Reshaping a minibinder against a helix-turn-helix regulator

Our target is a helix-turn-helix transcriptional regulator from Burkholderiaceae, or possibly one domain of it. The site combines a largely hydrophobic patch of loop and strand with charged residues around its edge.

Here is the target: MPEIANTAKSGTPDVDPIFLAHEVCQMLKIGKTTLYKLGKSKELQSFRVTARIRAWRLSAIQAYLASKEAQ

And here is the starting binder, 92 residues long: SSEDDAIEKFAEALANHPGKTKKIFDAIEEAAKQTGNKEAAKDLKEVVEFVVKAFPGSGLKKFAKRLVKALIKEQGGALEVLKQALDYIKKL

In silico complex, binder last:
């Protein structure tokens, strides 16, 4: 999704792009059940765009990966 | 597909009228009344609010399509609200 990341970087507020659940699953090679469990354990933080849609910031994904590298 | 055409037209309307978000919100509210899908309409309005705040520039249409498609997948009534809202946008 490089175009979306470029657009987010060129937008007014933020260089920390967001990803949707299926994109995070592809990036981390995990299933949706595991993804949501990581949110409940606070290992991989998300936020809601709506009541139905969660999103993850790149910085949150990077923090999770860094924590796994420390293990 | 009919779903993809509706998503494209809604995102295009949003991208081509950035100063008319109120018109789009009014159309969604009218669609909520006609379809009875108030939860789906609230979710669609929240997607619109997020998209216009996050991408005020040329990437808005692509991002809107992405998030609206995600909403339709998670909220079964959102497609009918979107289609009905498009009808009201054309009348305004």
């Amino acid at each position: 999704m490089p175009e979306i990341a470029n657009t987010a970087k060129s937008g007014t507020p933020d260089v920390d792009p967001i990803f949707l659940a299926h994109e995070v699953c592809q990036m981390l090679k995990i299933g949706k059940t595991t993804l949501y469990k990581l949110g409940k354990s606070k290992e991989l933080q998300s936020f809601r765009v709506t009541a139905r849609i969660r999103a993850w910031r790149l910085s949150a994904i990077q923090a999770y990966l860094a924590s796994k590298e420390a293990q | 597909s009919s779903e993809d055409d509706a998503i494209e037209k809604f995102a295009e309307a949003l991208a081509n009228h950035p100063g008319k978000t109120k018109k789009i919100f009014d159309a969604i509210e009218e669609a909520a009344k006609q379809t009875g899908n108030k939860e789906a309409a609230k979710d669609l309005k929240e997607v619109v609010e997020f998209v216009v705040k996050a991408f005020p520039g040329s990437g808005l249409k692509k991002f809107a399509k992405r998030l609206v498609k995600a909403l339709i997948k998670e909220q079964g009534g959102a497609l009918e609200v979107l289609k009905q809202a498009l009808d009201y946008i054309k009348k305004l």

All the structures and outcomes that follow are computed, so they are predictions of binding rather than measurements.

The binder presents its third and fourth helices. Its Phe50, Phe63, Leu67 and Leu71 cover the target's Ile18, Leu20, Phe47, Val49 and Ile53, while its Asp43 and Arg66 form salt bridges with the target's Arg52 and Glu23. Edits are always to the binder, and we compare each mutant with the working design, the best one so far.

We begin with F55Y/A70E. Phe55, in a loop, has no lasting contact, and Ala70, on helix 4, only grazes the target's Leu20 and Ile53. The predicted effect is positive, and this becomes the working design. Tyr55 meets the target's Pro13 and hydrogen bonds to Asp14, while Glu70 rests against Leu20 and Ile53. The added hydroxyl and the longer side chain could each be helping.

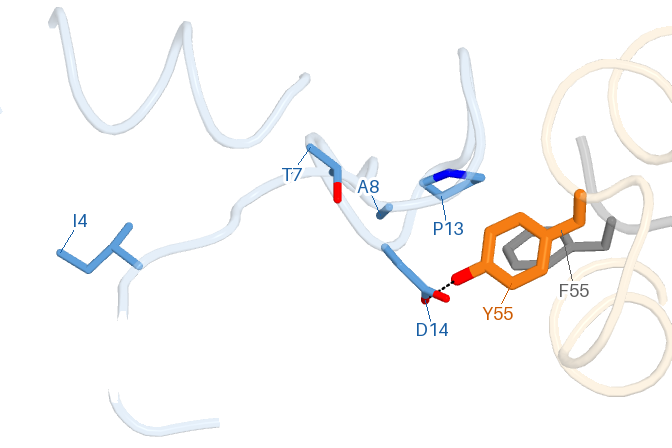
F55Y near the target's Pro13 and Asp14, with the old side chain gray, the new one orange and target residues blue. In every panel, a dashed line is a polar contact in that particular model; a bond that most other predictions lack is treated as absent in the text.

Next comes P56A/L67Q. The loop residue Pro56 makes no regular contact, while Leu67, on helix 4, leans on the target's Leu20. The result is a large predicted loss, with no reliable bound structure, so we keep neither edit. A polar amide probably suits this oily surface poorly.

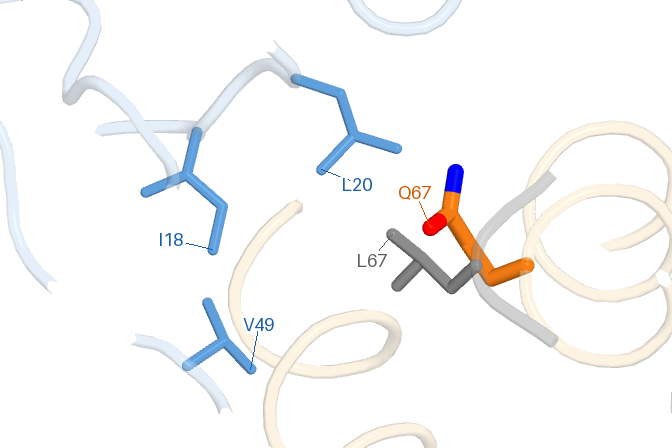
L67Q beside the target's Ile18, Leu20 and Val49.

Y55F/E70K/E74D removes the hydroxyl from Tyr55, reverses the charge lying against the target's Leu20 and Ile53, and shortens Glu74, which brushes Arg52 from helix 4. This mutant underperforms in silico and is set aside. Its placement is uncertain, but losing the hydrogen bond to Asp14 is one plausible cost.

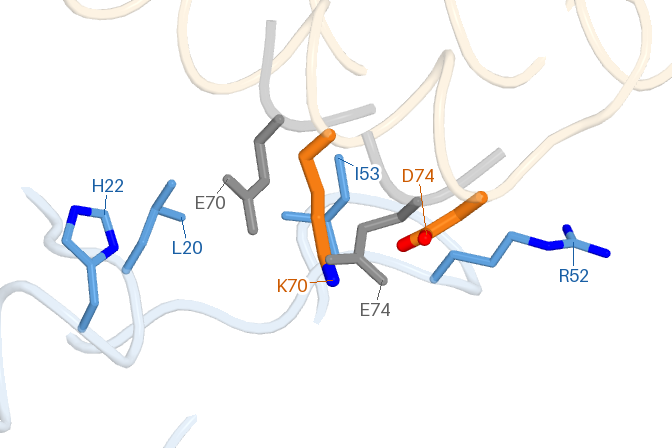
E70K and E74D with the target's Leu20, His22, Arg52 and Ile53.

In E39Q/F50Q/E74D, helix 3 gives up Glu39, which pairs with the target's Arg52, and Phe50, which covers Ile18, Phe47 and Val49. Glu74, near Arg52, is shortened again. The combination is predicted to be deleterious, docks uncertainly and is dropped. Glutamine probably replaces neither the charge nor the broad ring.

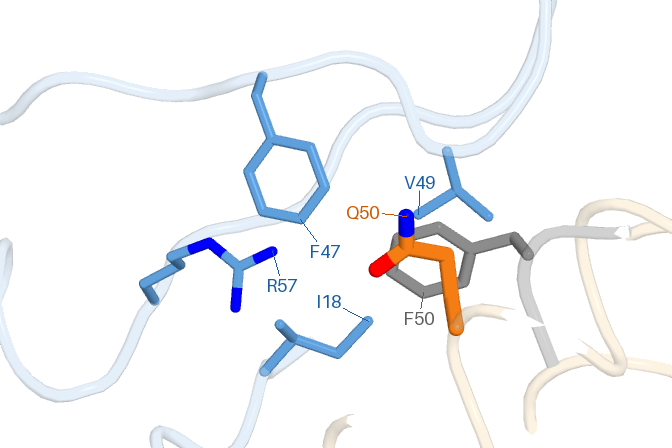
F50Q facing the target's Ile18, Phe47 and Val49.

Y55A/L67R/E70Q changes the tyrosine that reaches the target's Pro13 and Asp14, along with two residues touching Leu20. It is predicted to destabilize the complex severely, and we discard it. No dependable structure emerges, though a lost ring and a charge on the hydrophobic patch are both reasonable suspects.

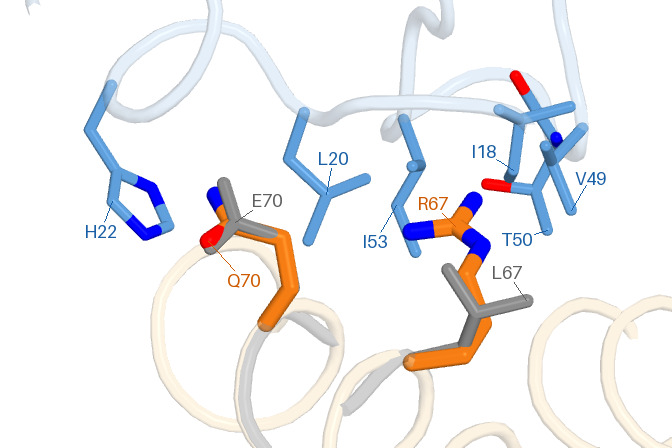
L67R and E70Q laid onto the earlier pose, near the target's Ile18, Leu20, Val49 and Ile53.

Now take P56S/K62S, at a loop position and a helix 4 position that both lack lasting contacts. We get a predicted gain and carry both edits forward. Neither serine holds on to the target here, but the binder's Leu67 newly reaches the target's Val49 and Ile53. The effect may be indirect, through a subtly different seating.

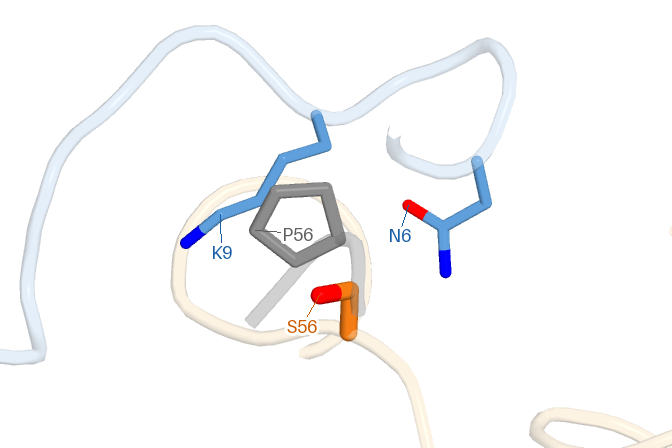
P56S near the target's Asn6 and Lys9, with the old binder laid onto the new pose.

D43R/E46N/F63I involves both helices. Asp43 sits against the target's Thr50, Glu46 skims Val49 through Ala51, and Phe63 rests on Ile18. The predicted effect is strongly negative, so the working design stands. With no trustworthy structure, we can only suggest that Arg43 repels the target's Arg52, or that isoleucine covers less than the ring did.

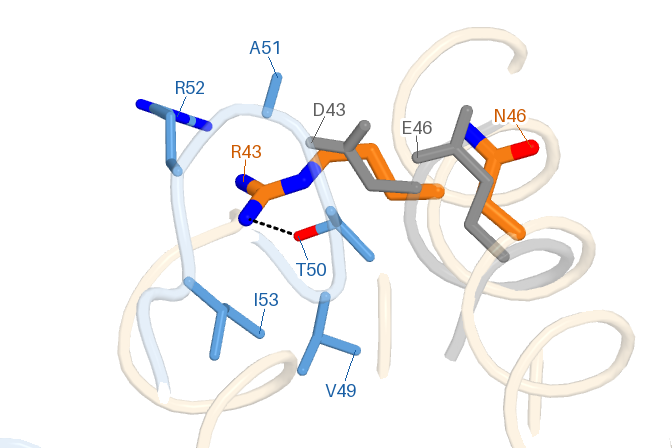
D43R and E46N beside the target's Val49, Thr50, Ala51 and Arg52.

D43F/L60W replaces that same aspartate by Thr50, plus Leu60 on helix 4, which has no regular target partner. This is a predicted loss, and we leave it behind. Phe43 reaches the target's Arg52, while Trp60 finds no partner. Meanwhile the binder's Arg66 loses a hydrogen bond to the backbone of Ile18, Leu71 leaves Ile53, and Gln75 leaves Arg52. The extra bulk may be unseating helix 4.

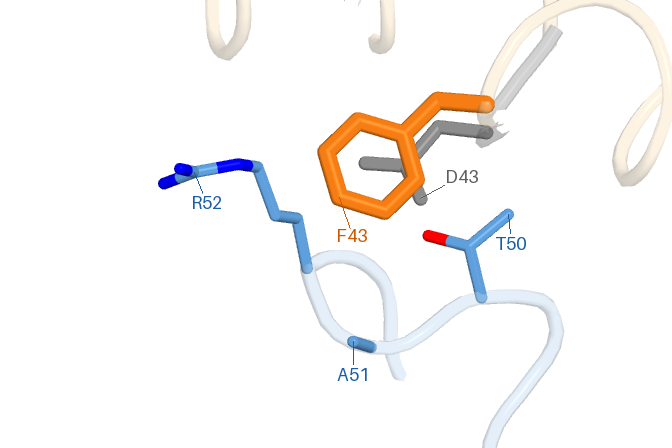
D43F with the target's Thr50, Ala51 and Arg52.

Consider D43W/R66F/Q75D. Asp43 touches the target's Thr50, Arg66 bonds to Glu23 and the Ile18 backbone, and Gln75, in a loop, lies against Arg52. The mutant badly underperforms in silico and is rejected. Three contacting residues change at once and the binding mode is unresolved, so we cannot assign blame.

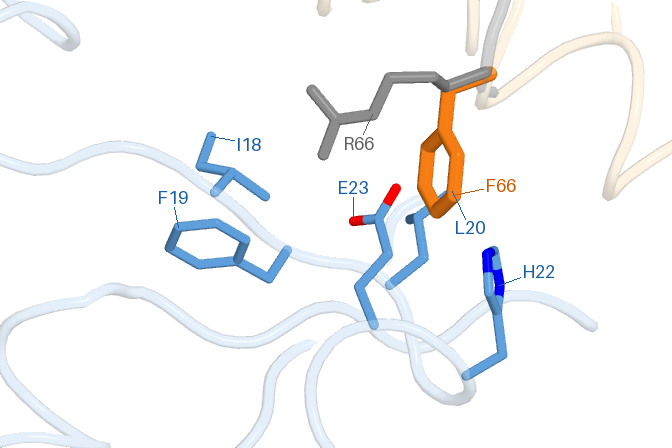
R66F laid onto the earlier pose, near the target's Ile18, Leu20 and Glu23.

E46D/G59A/R66F makes the same swap at Arg66, shortens the glutamate skimming the target's Val49 through Ala51, and adds a methyl to Gly59, which makes no lasting contact from helix 4. This set is predicted to stabilize the complex and becomes the working design. The binder shifts. Asp46 settles against the target's Thr50, Ala59 grazes Val15, and Phe66 lies on Leu20 and Glu23. Tyr55 trades Pro13 for Val15 and a hydrogen bond to the Asp16 backbone, Phe63 gains Lys9, and Leu67 loses Ile53. New packing may compensate for the salt bridge, which suggests that the previous mutant suffered from the edits accompanying R66F.

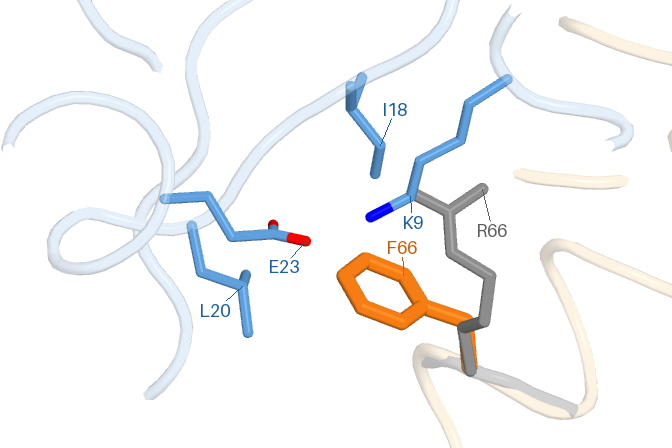
R66F near the target's Ile18, Leu20 and Glu23, with the old binder laid onto the new pose.

We turn to D43V/F66V/L67W. Asp43 now touches the target's Thr50 and forms a salt bridge with Arg52, Phe66 covers Leu20 and Glu23, and Leu67 contacts Ile18 and Val49. The predicted loss is large, no convincing complex forms, and nothing is kept. Beyond the missing charge, valine may be too small at 66 and tryptophan too big at 67.

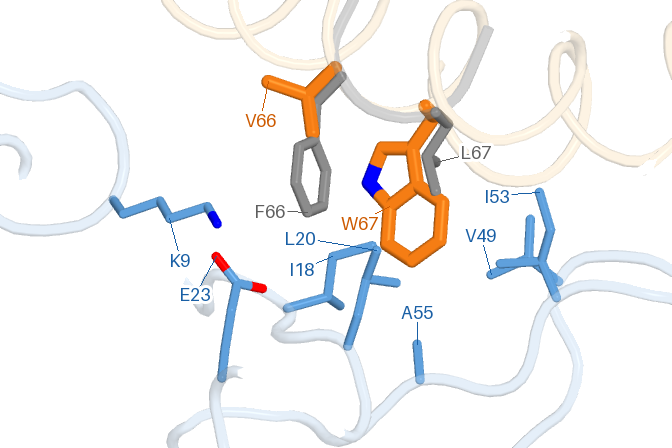
L67W and F66V laid onto the earlier pose, by the target's Ile18, Leu20, Glu23 and Val49.

E39D/V47I shortens the glutamate paired with the target's Arg52 and enlarges Val47, which just reaches Val49 and Thr50 from helix 3. It is predicted to be neutral, so the working design stays. Asp39 loses the salt bridge while Ile47 makes fuller contact with Thr50. Perhaps these cancel, or perhaps neither matters much.

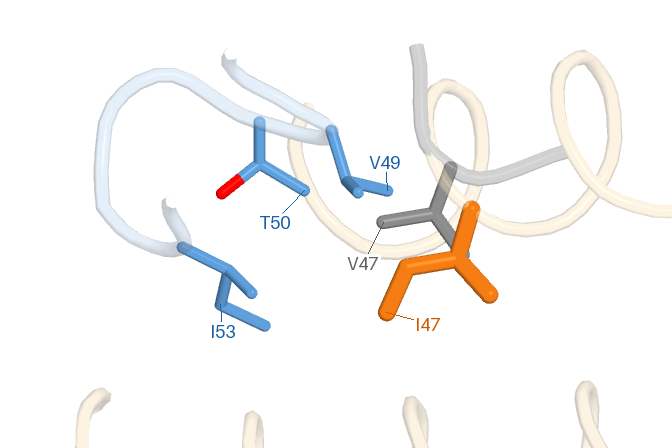
V47I beside the target's Val49, Thr50 and Ile53.

With D43V/F63W, we alter the aspartate at the target's Thr50 and Arg52, and the ring nestled among Ala8, Lys9, Pro17 and Ile18. The pair is predicted to be highly deleterious and goes no further. The binder cannot be placed with confidence, possibly because the salt bridge is gone or the larger ring crowds its neighbors.

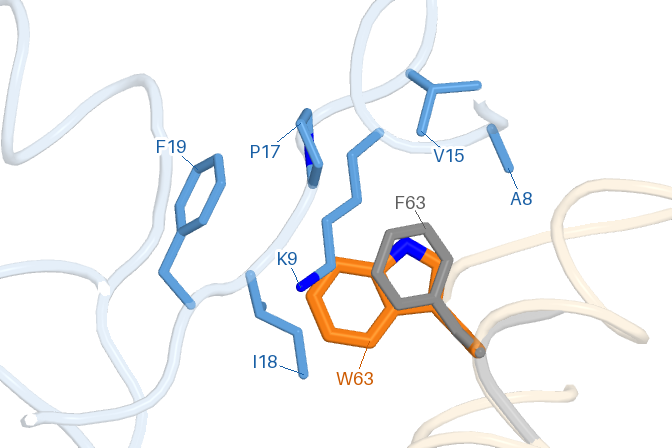
F63W laid onto the earlier pose, among the target's Ala8, Lys9, Pro17 and Ile18.

E39Y/V47D/E70D changes the glutamate bridging to the target's Arg52, the valine near Val49 and Thr50, and the glutamate along Leu20 and Ile53. The predicted effect is sharply negative, and we pass over it. There is no reliable structure, but both aspartates would hold charge near hydrophobic surface, with little carbon chain to offer it.

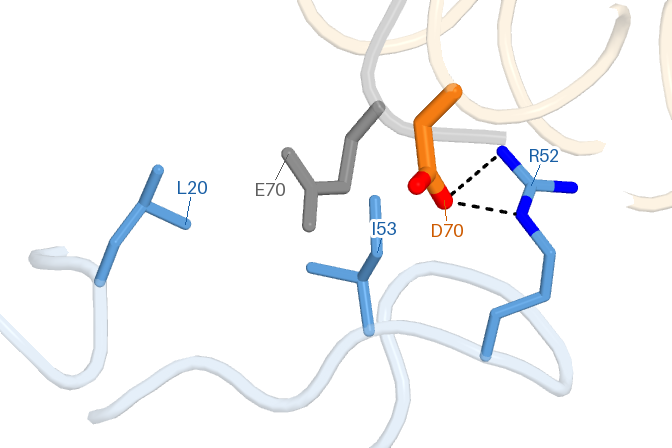
E70D with the target's Leu20, Arg52 and Ile53.

F50Y/L67I makes two chemically conservative edits, where Phe50 meets the target's Ile18, Phe47 and Val49, and Leu67 meets Ile18 and Val49. They are predicted to destabilize the complex greatly, leaving its geometry uncertain, and are not retained. This patch may have little tolerance for an extra hydroxyl or a different branch point.

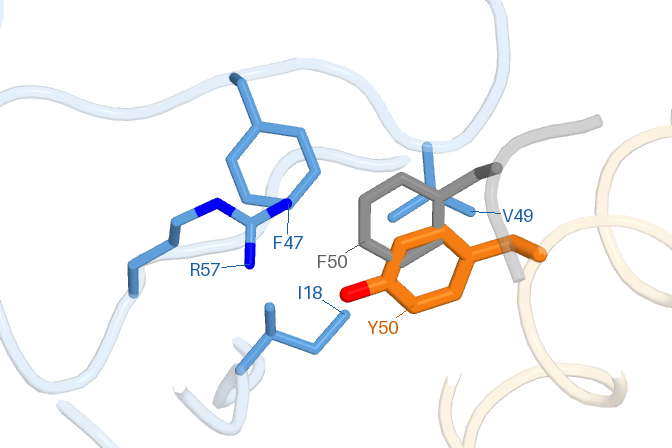
F50Y facing the target's Ile18, Phe47, Val49 and Arg57.

E39D/V47I/E74L repeats the earlier pair by the target's Arg52 and Thr50, and also replaces Glu74, which only brushes Arg52. It outperforms the working design in silico, and we adopt all three edits. Asp39 grazes Arg52, Ile47 contacts Thr50, and Leu74 lies against Arg52. Since the pair alone is neutral, the credit in this background goes to E74L. Leucine probably covers the hydrocarbon stem of the arginine.

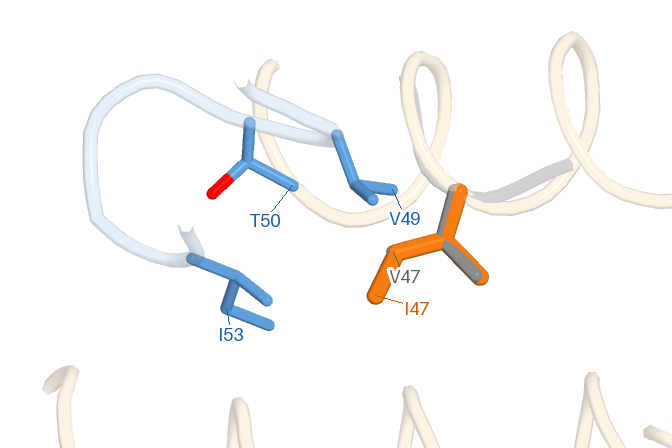
V47I next to the target's Val49, Thr50 and Ile53.

D39N/D46W/L67T edits Asp39 at the fringe of the target's Arg52, Asp46 against Thr50, and Leu67 on Ile18 and Val49. We see a large predicted loss and keep the working design. No credible arrangement appears, and threonine may underfill the patch, or tryptophan may crowd Thr50.

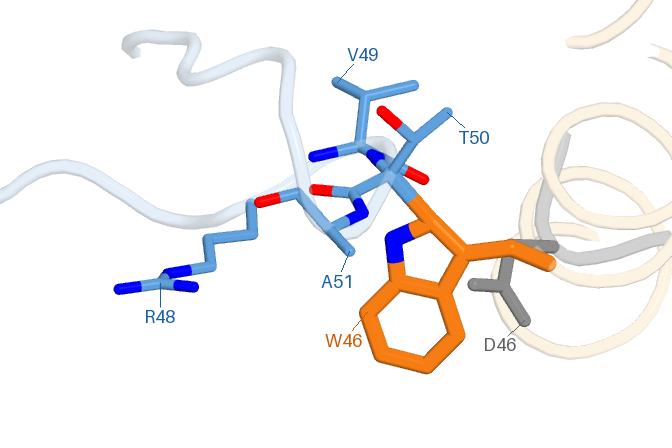
D46W beside the target's Arg48, Val49, Thr50 and Ala51.

The best design overall therefore carries E39D/E46D/V47I/F55Y/P56S/G59A/K62S/R66F/A70E/E74L. It far outperforms the start in silico, and its interface is modelled with confidence.

Its sequence is: SSEDDAIEKFAEALANHPGKTKKIFDAIEEAAKQTGNKDAAKDLKDIVEFVVKAYSGSALKSFAKFLVKELIKLQGGALEVLKQALDYIKKL

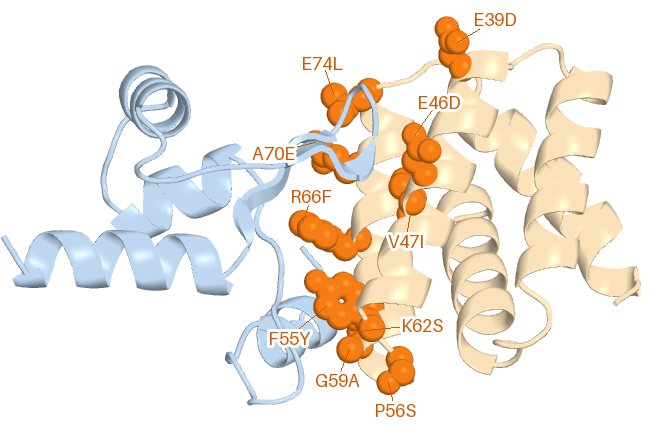
The whole final complex, with the target pale blue, the binder pale orange and side chains that differ from the start as orange spheres.

So what does this target want? The predictions favor a closely fitted hydrophobic center, with the binder's Phe50 on the target's Ile18, Phe47 and Val49, Phe63 on Pro17 and Ile18, and Leu67 on Ile18 and Val49. Around it, they favor Phe66 against the target's Met1 and Leu20, the long Glu70 along Leu20 and Ile53, and Tyr55 touching Val15 and hydrogen bonding to the Asp16 backbone. A small Ser62 sits by the target's Ile4.

At the other edge, the binder's Asp43, Asp46 and Ile47 gather around the target's Thr50. The target's Arg52 appears to suit both a charge partner, Asp43, and side chains to lie against, Leu74 and Gln75.

The predictions argue against replacing Asp43, shortening or recharging Glu70, and changing polarity, size or branching at positions 50, 63 and 67. Those edits always come with others, so the case against any one of them remains an inference.